Engineer: Which surface does this nanobody cover on its target, the MIP18 family-like domain-containing protein from Candidatus Woykebacteria?

Target: MTTAVTDTHVQRAISELQAVITERYPTATFDVTAGEDEPTAIHLRTTVDLDDPDEVLDLVIDRVLAFQVEQGIPVHVIPLRTPKRLAQLLKQTSAQQTPAALIGVDVQ

Starting binder: EVQLVESGGGLVQAGESLRLSCAASGSTPNISYMGWYRQPPGKQREGVAAIASSGYKAYAESVKGRFAISKANAKNTVYLQMNSLRPEDTAVYYCKVFQRGTDYWGQGTQVTVSS

The two are predicted to dock like this:
């Protein structure tokens, strides 16, 4: 009947994670979605302007596991890089050189 | 990508012990956490125990003090020691690895605890 969207424990978990992340990464933005394979799972998609967005998960991993396992709150933090930063870097690079290996730079 | 091999399930009497293991192979760098989740008959899957790359261990309240999770880092293998088993622990137990934003699940192993 009533699902995770109206559950106060889920809402508090999401708000807590957002607050912790925003304190460290003030430009972070969020999108809360349900999992497609597991509709009861709640994904806190977190977009940050970092070279390594996995830093966000490292910051909160203990909290995420406490929510998921100890409290039974099925939240996941999914860290994402902003596309704008990547596009700007590509603009700067492309404007000045023949792109001998435009995408051949090592990626993670 | 990660492949998971689970073992250790079975049928036991209440009060007995079982040890589950889950070996991760393939491309295993940057695993954020590994753990055990279970699906009791007719219920949704629930967390049992997990261990983060930091070493932090989480346990469901219903298993705290009875179950212990551990990890053999050299083998990328996680273990769940299950002591003082109860009929309510009956479930399919799934190993999970979370790596770079993606869940990888084992195929599950049945644990049945009779009274």
């Amino acid at each position: 009947m009533t699902t995770a969207v109206t559950d106060t424990h889920v809402q508090r978990a999401i708000s807590e994670l957002q607050a912790v992340i925003t304190e460290r990464y003030p430009t972070a933005t969020f999108d809360v979605t349900a999992g497609e394979d597991e509709p009861t799972a709640i994904h806190l998609r977190t977009t940050v302007d970092l070279d390594d967005p996995d830093e966000v998960l490292d910051l909160v991993i203990d909290r995420v596991l406490a929510f998921q396992v100890e409290q039974g709150i099925p939240v996941h933090v999914i860290p994402l890089r902003t596309p704008k930063r990547l596009a700007q870097l590509l603009k700067q690079t492309s404007a000045q050189q023949t792109p001998a290996a435009l995408i051949g730079v090592d990626v993670q | 990508e990660v492949q998971l091999v689970e073992s250790g399930g079975g049928l036991v009497q209440a009060g007995e012990s079982l040890r589950l293991s889950c070996a991760a192979s393939g491309s295993t760098p940057n695993i954020s956490y590994m753990g055990w989740y279970r699906q009791p008959p007719g219920k949704q899957r629930e967390g049992v125990a997990a261990i983060a790359s930091s070493g932090y261990k989480a346990y469901a309240e219903s298993v705290k003090g009875r179950f212990a999770i551990s990890k053999a880092n050299a083998k990328n293998t996680v273990y769940l020691q299950m002591n003082s088993l109860r009929p309510e622990d009956t479930a399919v137990y799934y190993c999970k690895v979370f790596q770079r934003g993606t869940d990888y699940w084992g195929q599950g192993t049945q644990v049945t605890v009779s009274s």

Analyst: It covers a helical stretch mixing acidic and hydrophobic side chains, plus a neighboring strand. All structures and binding changes here are computed, not measured. Numbering runs sequentially along each chain, without an antibody scheme.

Engineer: What's the binding verdict on S54E/K57L?

Analyst: Very unfavorable: predicted binding is far weaker than the starting design's. In CDR2, Ser54 hydrogen-bonds to the target's Asp62, while Lys57 only grazes its Glu70. The variant has no reliable pose. Glutamate may repel Asp62, but the swaps can't be separated.

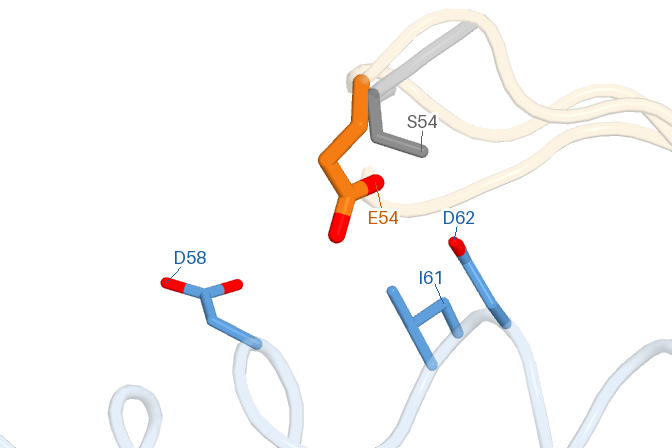
S54E, overlaid on the earlier pose near target Asp58, Ile61 and Asp62, with the old side chain gray, the new orange and target residues blue. Throughout, dashed lines are the polar contacts of just the one model drawn; the text counts only contacts that most of the models share.

Engineer: Does A52F improve complementarity with the target?

Analyst: No, predicted binding worsens sharply. CDR2's Ala52 rests against the target's Ile61. With phenylalanine the model cannot place the binder confidently, suggesting there is no room for a ring.

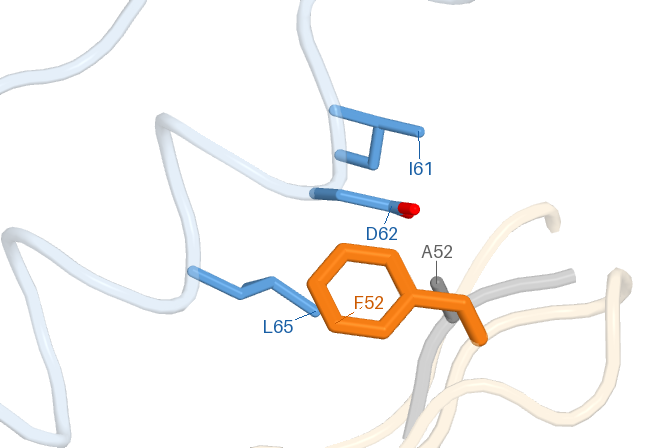
A52F, overlaid on the earlier pose near target Ile61, Asp62 and Leu65.

Engineer: Is S32Y/A52L a stronger or weaker binder than the incumbent, our best so far?

Analyst: Far weaker, by prediction. CDR1's Ser32 touches the target's Leu57, and Ala52 its Ile61. Enlarging both leaves no dependable pose, perhaps because either could crowd the helix.

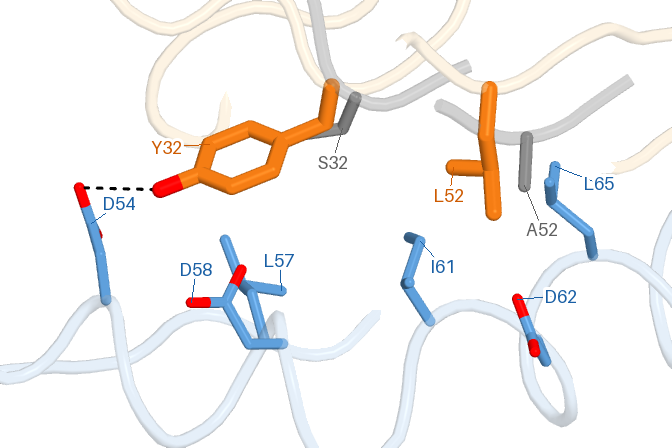
S32Y/A52L near target Leu57, Ile61 and Leu65.

Engineer: Does Y33H/Y59V strengthen or weaken the complex?

Analyst: It weakens the modelled complex. CDR1's Tyr33 lies against the target's Ile61 and Leu65 and hydrogen-bonds to its Gln68. Histidine keeps the packing but loses the bond, plausibly for lack of reach. CDR2 position 59 stays marginal, while binder Tyr56 loses its bond to target Glu70.

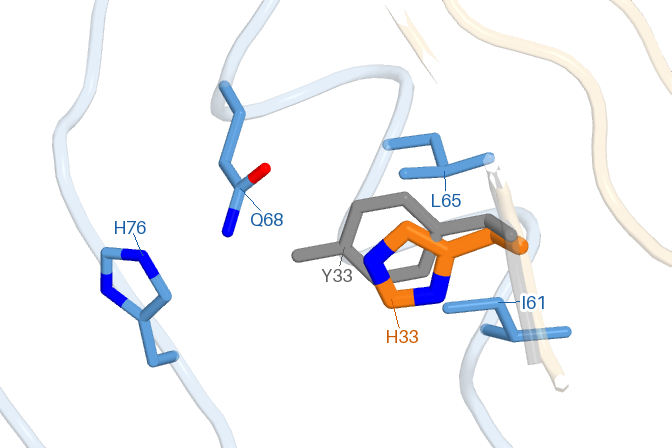
Y33H near target Ile61, Leu65 and Gln68.

Engineer: I'm deciding whether to order Y56N/Y59D. Does it bind better or worse?

Analyst: Much worse; expected binding drops steeply. CDR2's Tyr56 covers the target's Asp62 and Leu65 and bonds to its Glu70. Neither new residue holds a lasting contact. Binder Ala60 picks up target Val69, but Ala50 leaves target Leu65 and Ser54 loses its bond, suggesting that CDR2 slips.

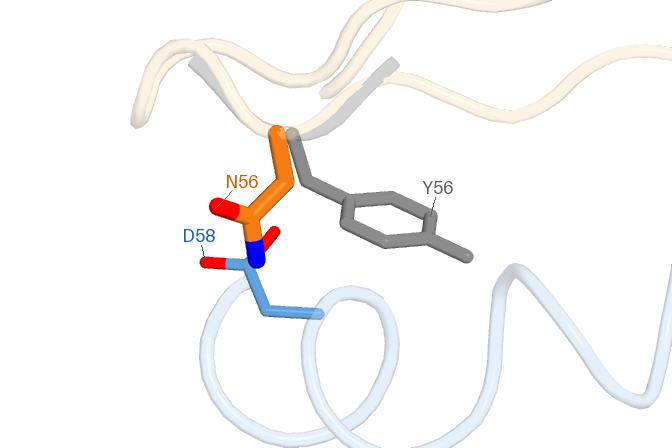
Y56N near target Asp58, with the old binder overlaid on the new pose.

Engineer: What's the verdict on I51L/Y56L?

Analyst: Strongly unfavorable for predicted binding. CDR2 position 51 loses its faint touch on target Leu65, and Leu56 retains only target Asp62, so hydrophobicity alone seems insufficient. Ser54's bond goes too. In CDR3, Lys96 gains a bond to target Gln68, but Arg100 approaches the target's like-charged Arg81.

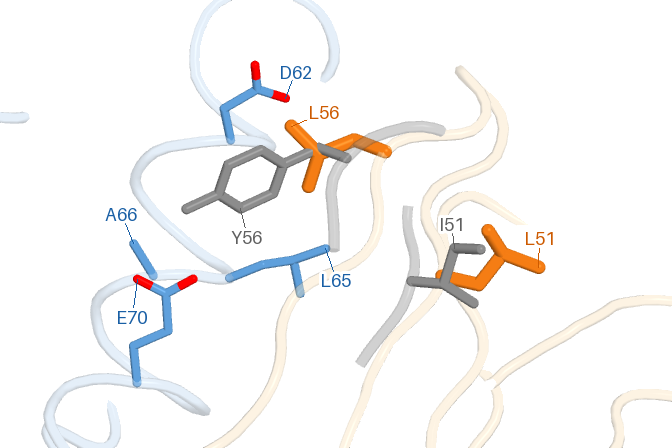
I51L/Y56L near target Asp62, Leu65 and Glu70.

Engineer: Does A52Y/K96Q improve the fit?

Analyst: No, computed binding is far worse, with no trustworthy pose. Ala52 meets the target's Ile61, whereas Lys96 only brushes its Gln68 and His76. Given the phenylalanine result, the ring at 52 is the likelier cause.

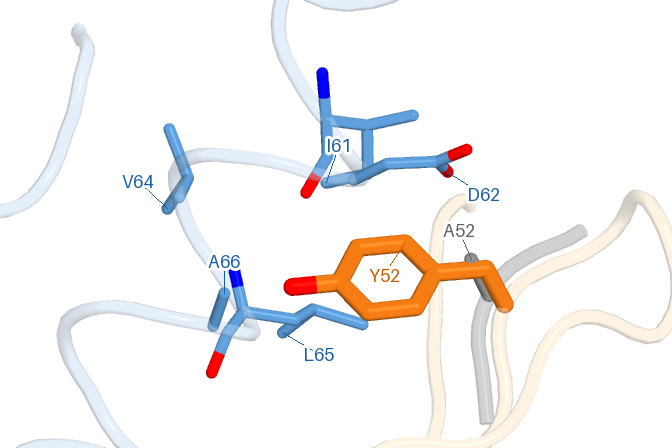
A52Y, overlaid on the earlier pose near target Ile61, Asp62 and Leu65.

Engineer: Is Y56H stronger or weaker than the incumbent?

Analyst: Weaker in the prediction. Histidine keeps the target's Asp62 but loses its Leu65 and Glu70, and binder Ser54's bond disappears. This lone swap suggests that tyrosine's larger ring and hydroxyl help seat CDR2.

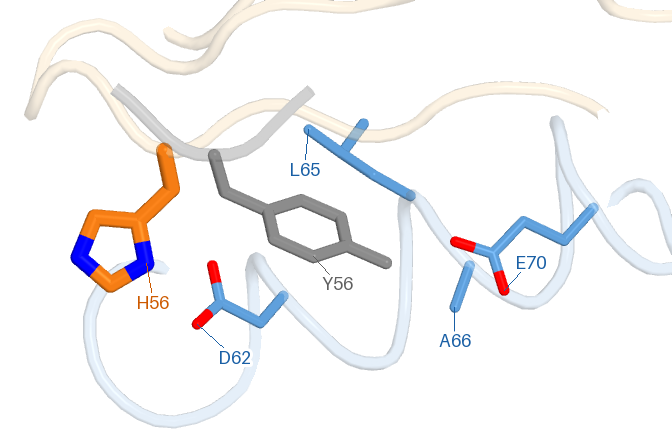
Y56H near target Asp62, Leu65 and Glu70.

Engineer: Does A58M strengthen or weaken the complex?

Analyst: It greatly weakens it in the model. CDR2's Ala58 nestles against the target's Leu65, Val69 and Glu70. Methionine adds target Ala66, but binder Tyr56 loses Leu65 and Glu70, and Ser54 loses Asp62. The extra bulk apparently displaces its neighbors.

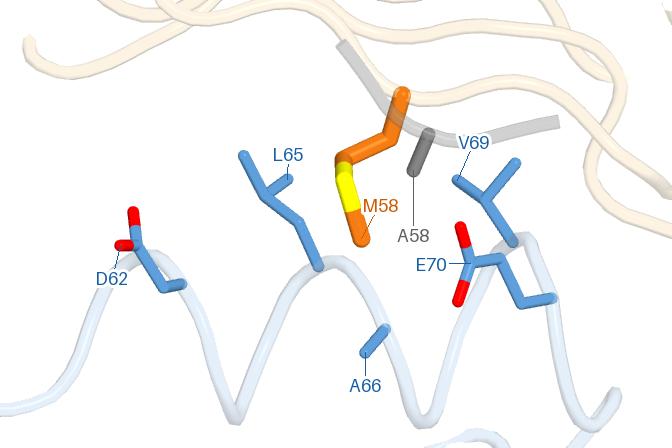
A58M near target Leu65, Ala66, Val69 and Glu70.

Engineer: If I order R100H/T102R, should I expect better or worse binding?

Analyst: Better; predicted binding improves, and this becomes the incumbent. In CDR3, Arg100 hardly reaches the target's Asp54, while histidine hydrogen-bonds to it. Thr102 has no stable partner, while arginine lies against the target's terminal Gln108 and bonds to its backbone. Either swap could contribute.

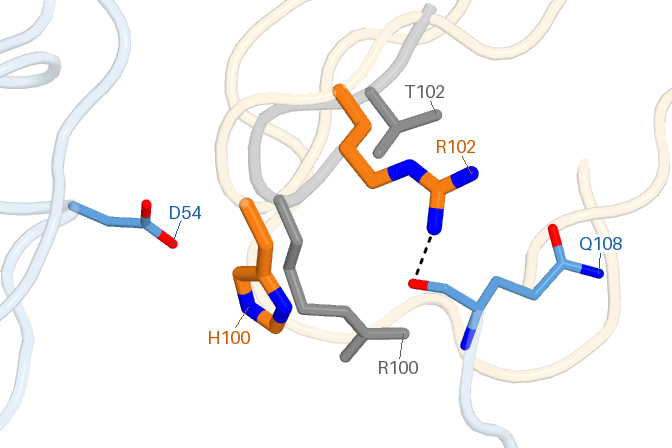
R100H/T102R near target Asp54 and Gln108.

Engineer: What's the verdict on A58V?

Analyst: Unfavorable: weaker predicted binding. Valine keeps alanine's partners, but binder Ser32, Ser54 and Tyr56 lose their holds on target Leu57, Asp62 and Leu65, respectively. New links from binder Lys64 to Glu70 and binder Asp103 to His76 don't compensate. Even modest bulk seems to shift the binder.

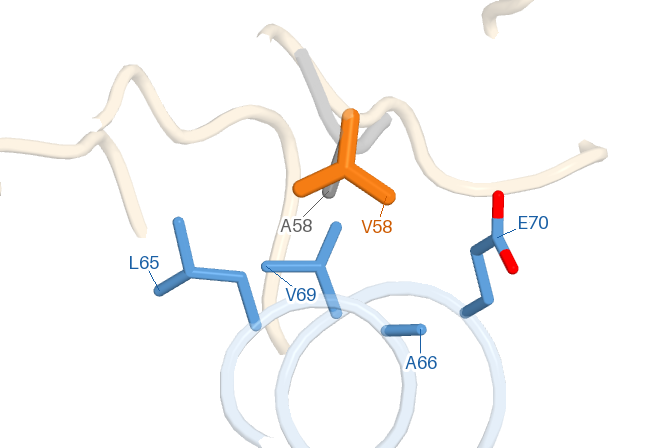
A58V near target Leu65, Val69 and Glu70.

Engineer: Does R102E improve complementarity?

Analyst: No, predicted binding is essentially unchanged, so Arg102 stays. Glutamate gives up the target's Gln108 and finds no replacement. That contact looks dispensable, which points to His100 as the likelier source of the earlier gain.

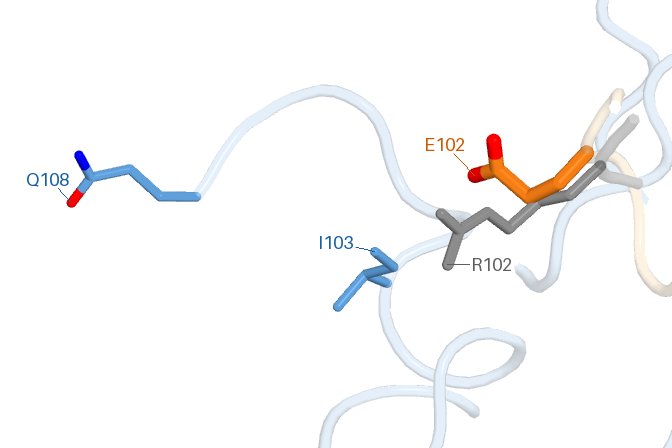
R102E near target Ile103 and Gln108.

Engineer: Is Y33R stronger or weaker than the incumbent?

Analyst: Predicted to be far weaker, with no convincing pose. Tyrosine offers a ring to the target's Ile61 and Leu65 and a hydrogen bond to its Gln68. A flexible, charged arginine probably suits that largely nonpolar spot poorly.

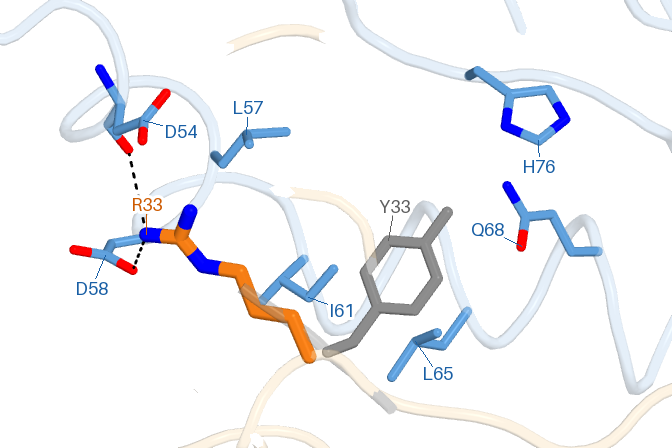
Y33R near target Ile61, Leu65 and Gln68.

Engineer: Does Y56K/K96R strengthen or weaken the complex?

Analyst: It weakens the predicted complex severely. Arg96 turns glancing contacts into hydrogen bonds with the target's Gln68 and His76, but Lys56 keeps only its Asp62, dropping Leu65 and Glu70. Losing tyrosine probably dominates, as in the other swaps at 56.

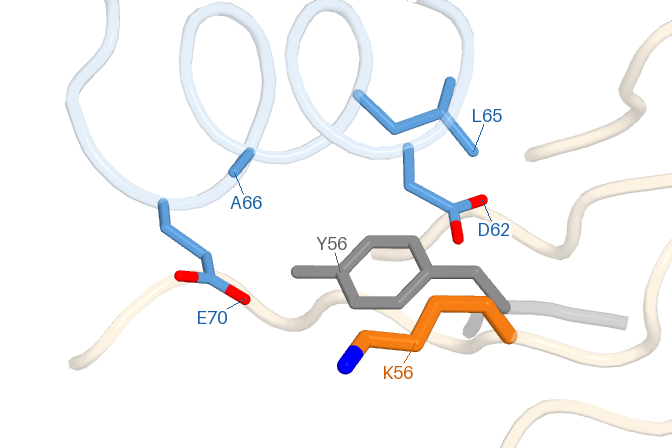
Y56K near target Asp62, Leu65 and Glu70.

Engineer: I'm considering ordering N30R. Better or worse?

Analyst: Better; expected binding improves, so Arg30 joins the incumbent. CDR1's Asn30 only skims the target's Asp54. Arginine lies against it and forms salt bridges with the target's Asp52 and Asp58. A long, positive side chain suits this acidic cluster, and here the swap stands alone.

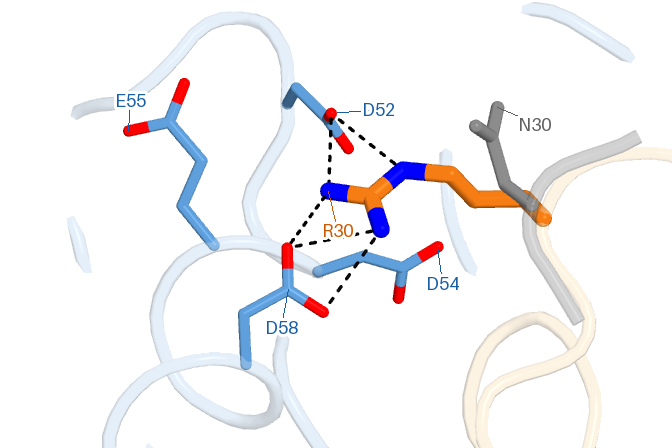
N30R near target Asp52, Asp54 and Asp58.

Engineer: What's the verdict on Y59V/D103T?

Analyst: Favorable: stronger predicted binding, and both swaps carry forward. Position 59 still only grazes the target's Val69 and Glu70, and CDR3 position 103 its His76. However, binder Lys96 now hydrogen-bonds to His76, and Phe98 leans on it. The benefit may be indirect, and neither swap can take sole credit.

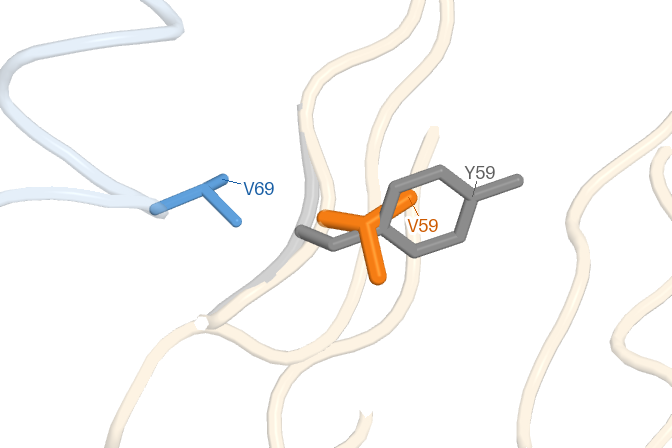
Y59V near target Val69.

Engineer: Does A52R/A58Y improve the fit?

Analyst: No, modelled binding worsens greatly. Arg52 trades the target's Ile61 for Leu65 and a salt bridge with Asp62. Tyr58 bonds to Asp62 and spreads along the helix, leaving Glu70. Meanwhile, binder Arg30 loses its salt bridges and Ser32 loses target Leu57, as though the added bulk levers CDR1 away.

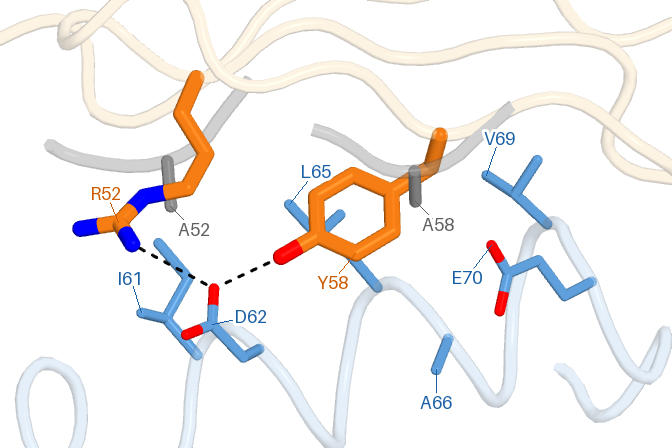
A52R/A58Y near target Ile61, Asp62, Leu65 and Val69.

Engineer: Is S32T/G101S stronger or weaker than the incumbent?

Analyst: Far weaker, the model predicts. Thr32 adds the target's Ile61 to Leu57. CDR3's Gly101 is barely engaged, whereas serine bonds to target Asp54 and the backbone of Pro79, and binder His100 gains a backbone bond to Asp54. But binder Tyr33 and Lys96 lose target Gln68, and Phe98 loses His76. Those central contacts may matter more than the new ones.

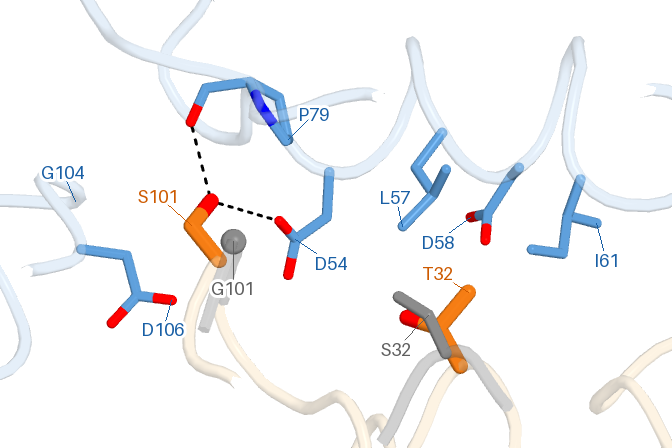
S32T/G101S near target Asp54, Leu57, Ile61 and Pro79.

Engineer: Does A52V/K57R strengthen or weaken the complex?

Analyst: It weakens it in the prediction. Val52 still meets the target's Ile61, while Arg57 loses lysine's slight touch on its Glu70. Binder Ser32 and Ser54 let go of target Leu57 and Asp62. That fits crowding at 52, though the swaps aren't separated.

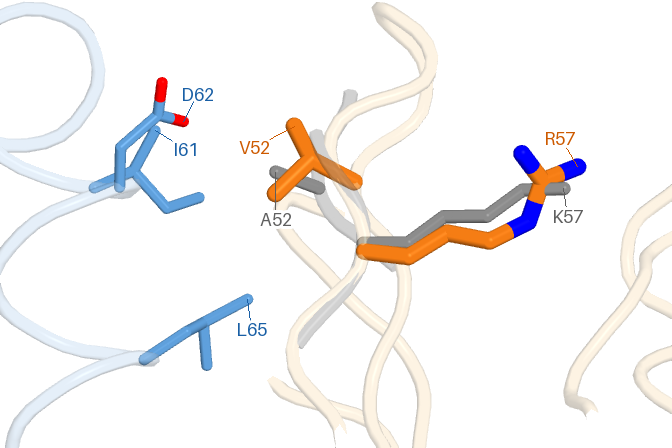
A52V/K57R near target Ile61, Asp62 and Leu65.

Engineer: Which design comes out best overall?

Analyst: The one carrying N30R/Y59V/R100H/T102R/D103T. It is predicted to bind far better than the start, with a confidently modelled interface.

Final binder: EVQLVESGGGLVQAGESLRLSCAASGSTPRISYMGWYRQPPGKQREGVAAIASSGYKAVAESVKGRFAISKANAKNTVYLQMNSLRPEDTAVYYCKVFQHGRTYWGQGTQVTVSS

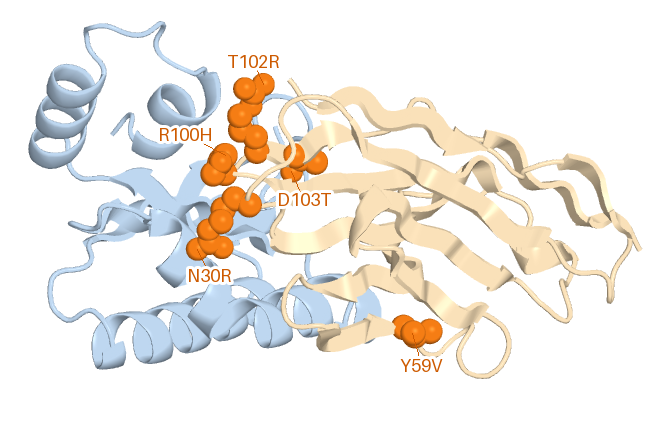
The final complex, with the target pale blue, the binder pale orange and side chains changed from the start as orange spheres.

Engineer: What does this target want from a binder?

Analyst: The predictions favor a close fit over the target's Leu57, Ile61 and Leu65, using binder Tyr33, Tyr56 and Phe98, with small side chains at 32, 50, 52 and 58. Around that core, they favor hydrogen bonds from Tyr33, framework Tyr37 and Lys96 to target Gln68, from Lys96 to His76, and from Ser54 to Asp62. The target's acidic cluster of Asp52, Asp54 and Asp58 suits a long, positive side chain at binder position 30 and probably histidine at 100, while 102 appears tolerant.

They disfavor enlarging Ala52 or Ala58, replacing Tyr33 or Tyr56, and probably placing an acid at 54. New contacts tend not to pay when they dislodge those already seating the binder.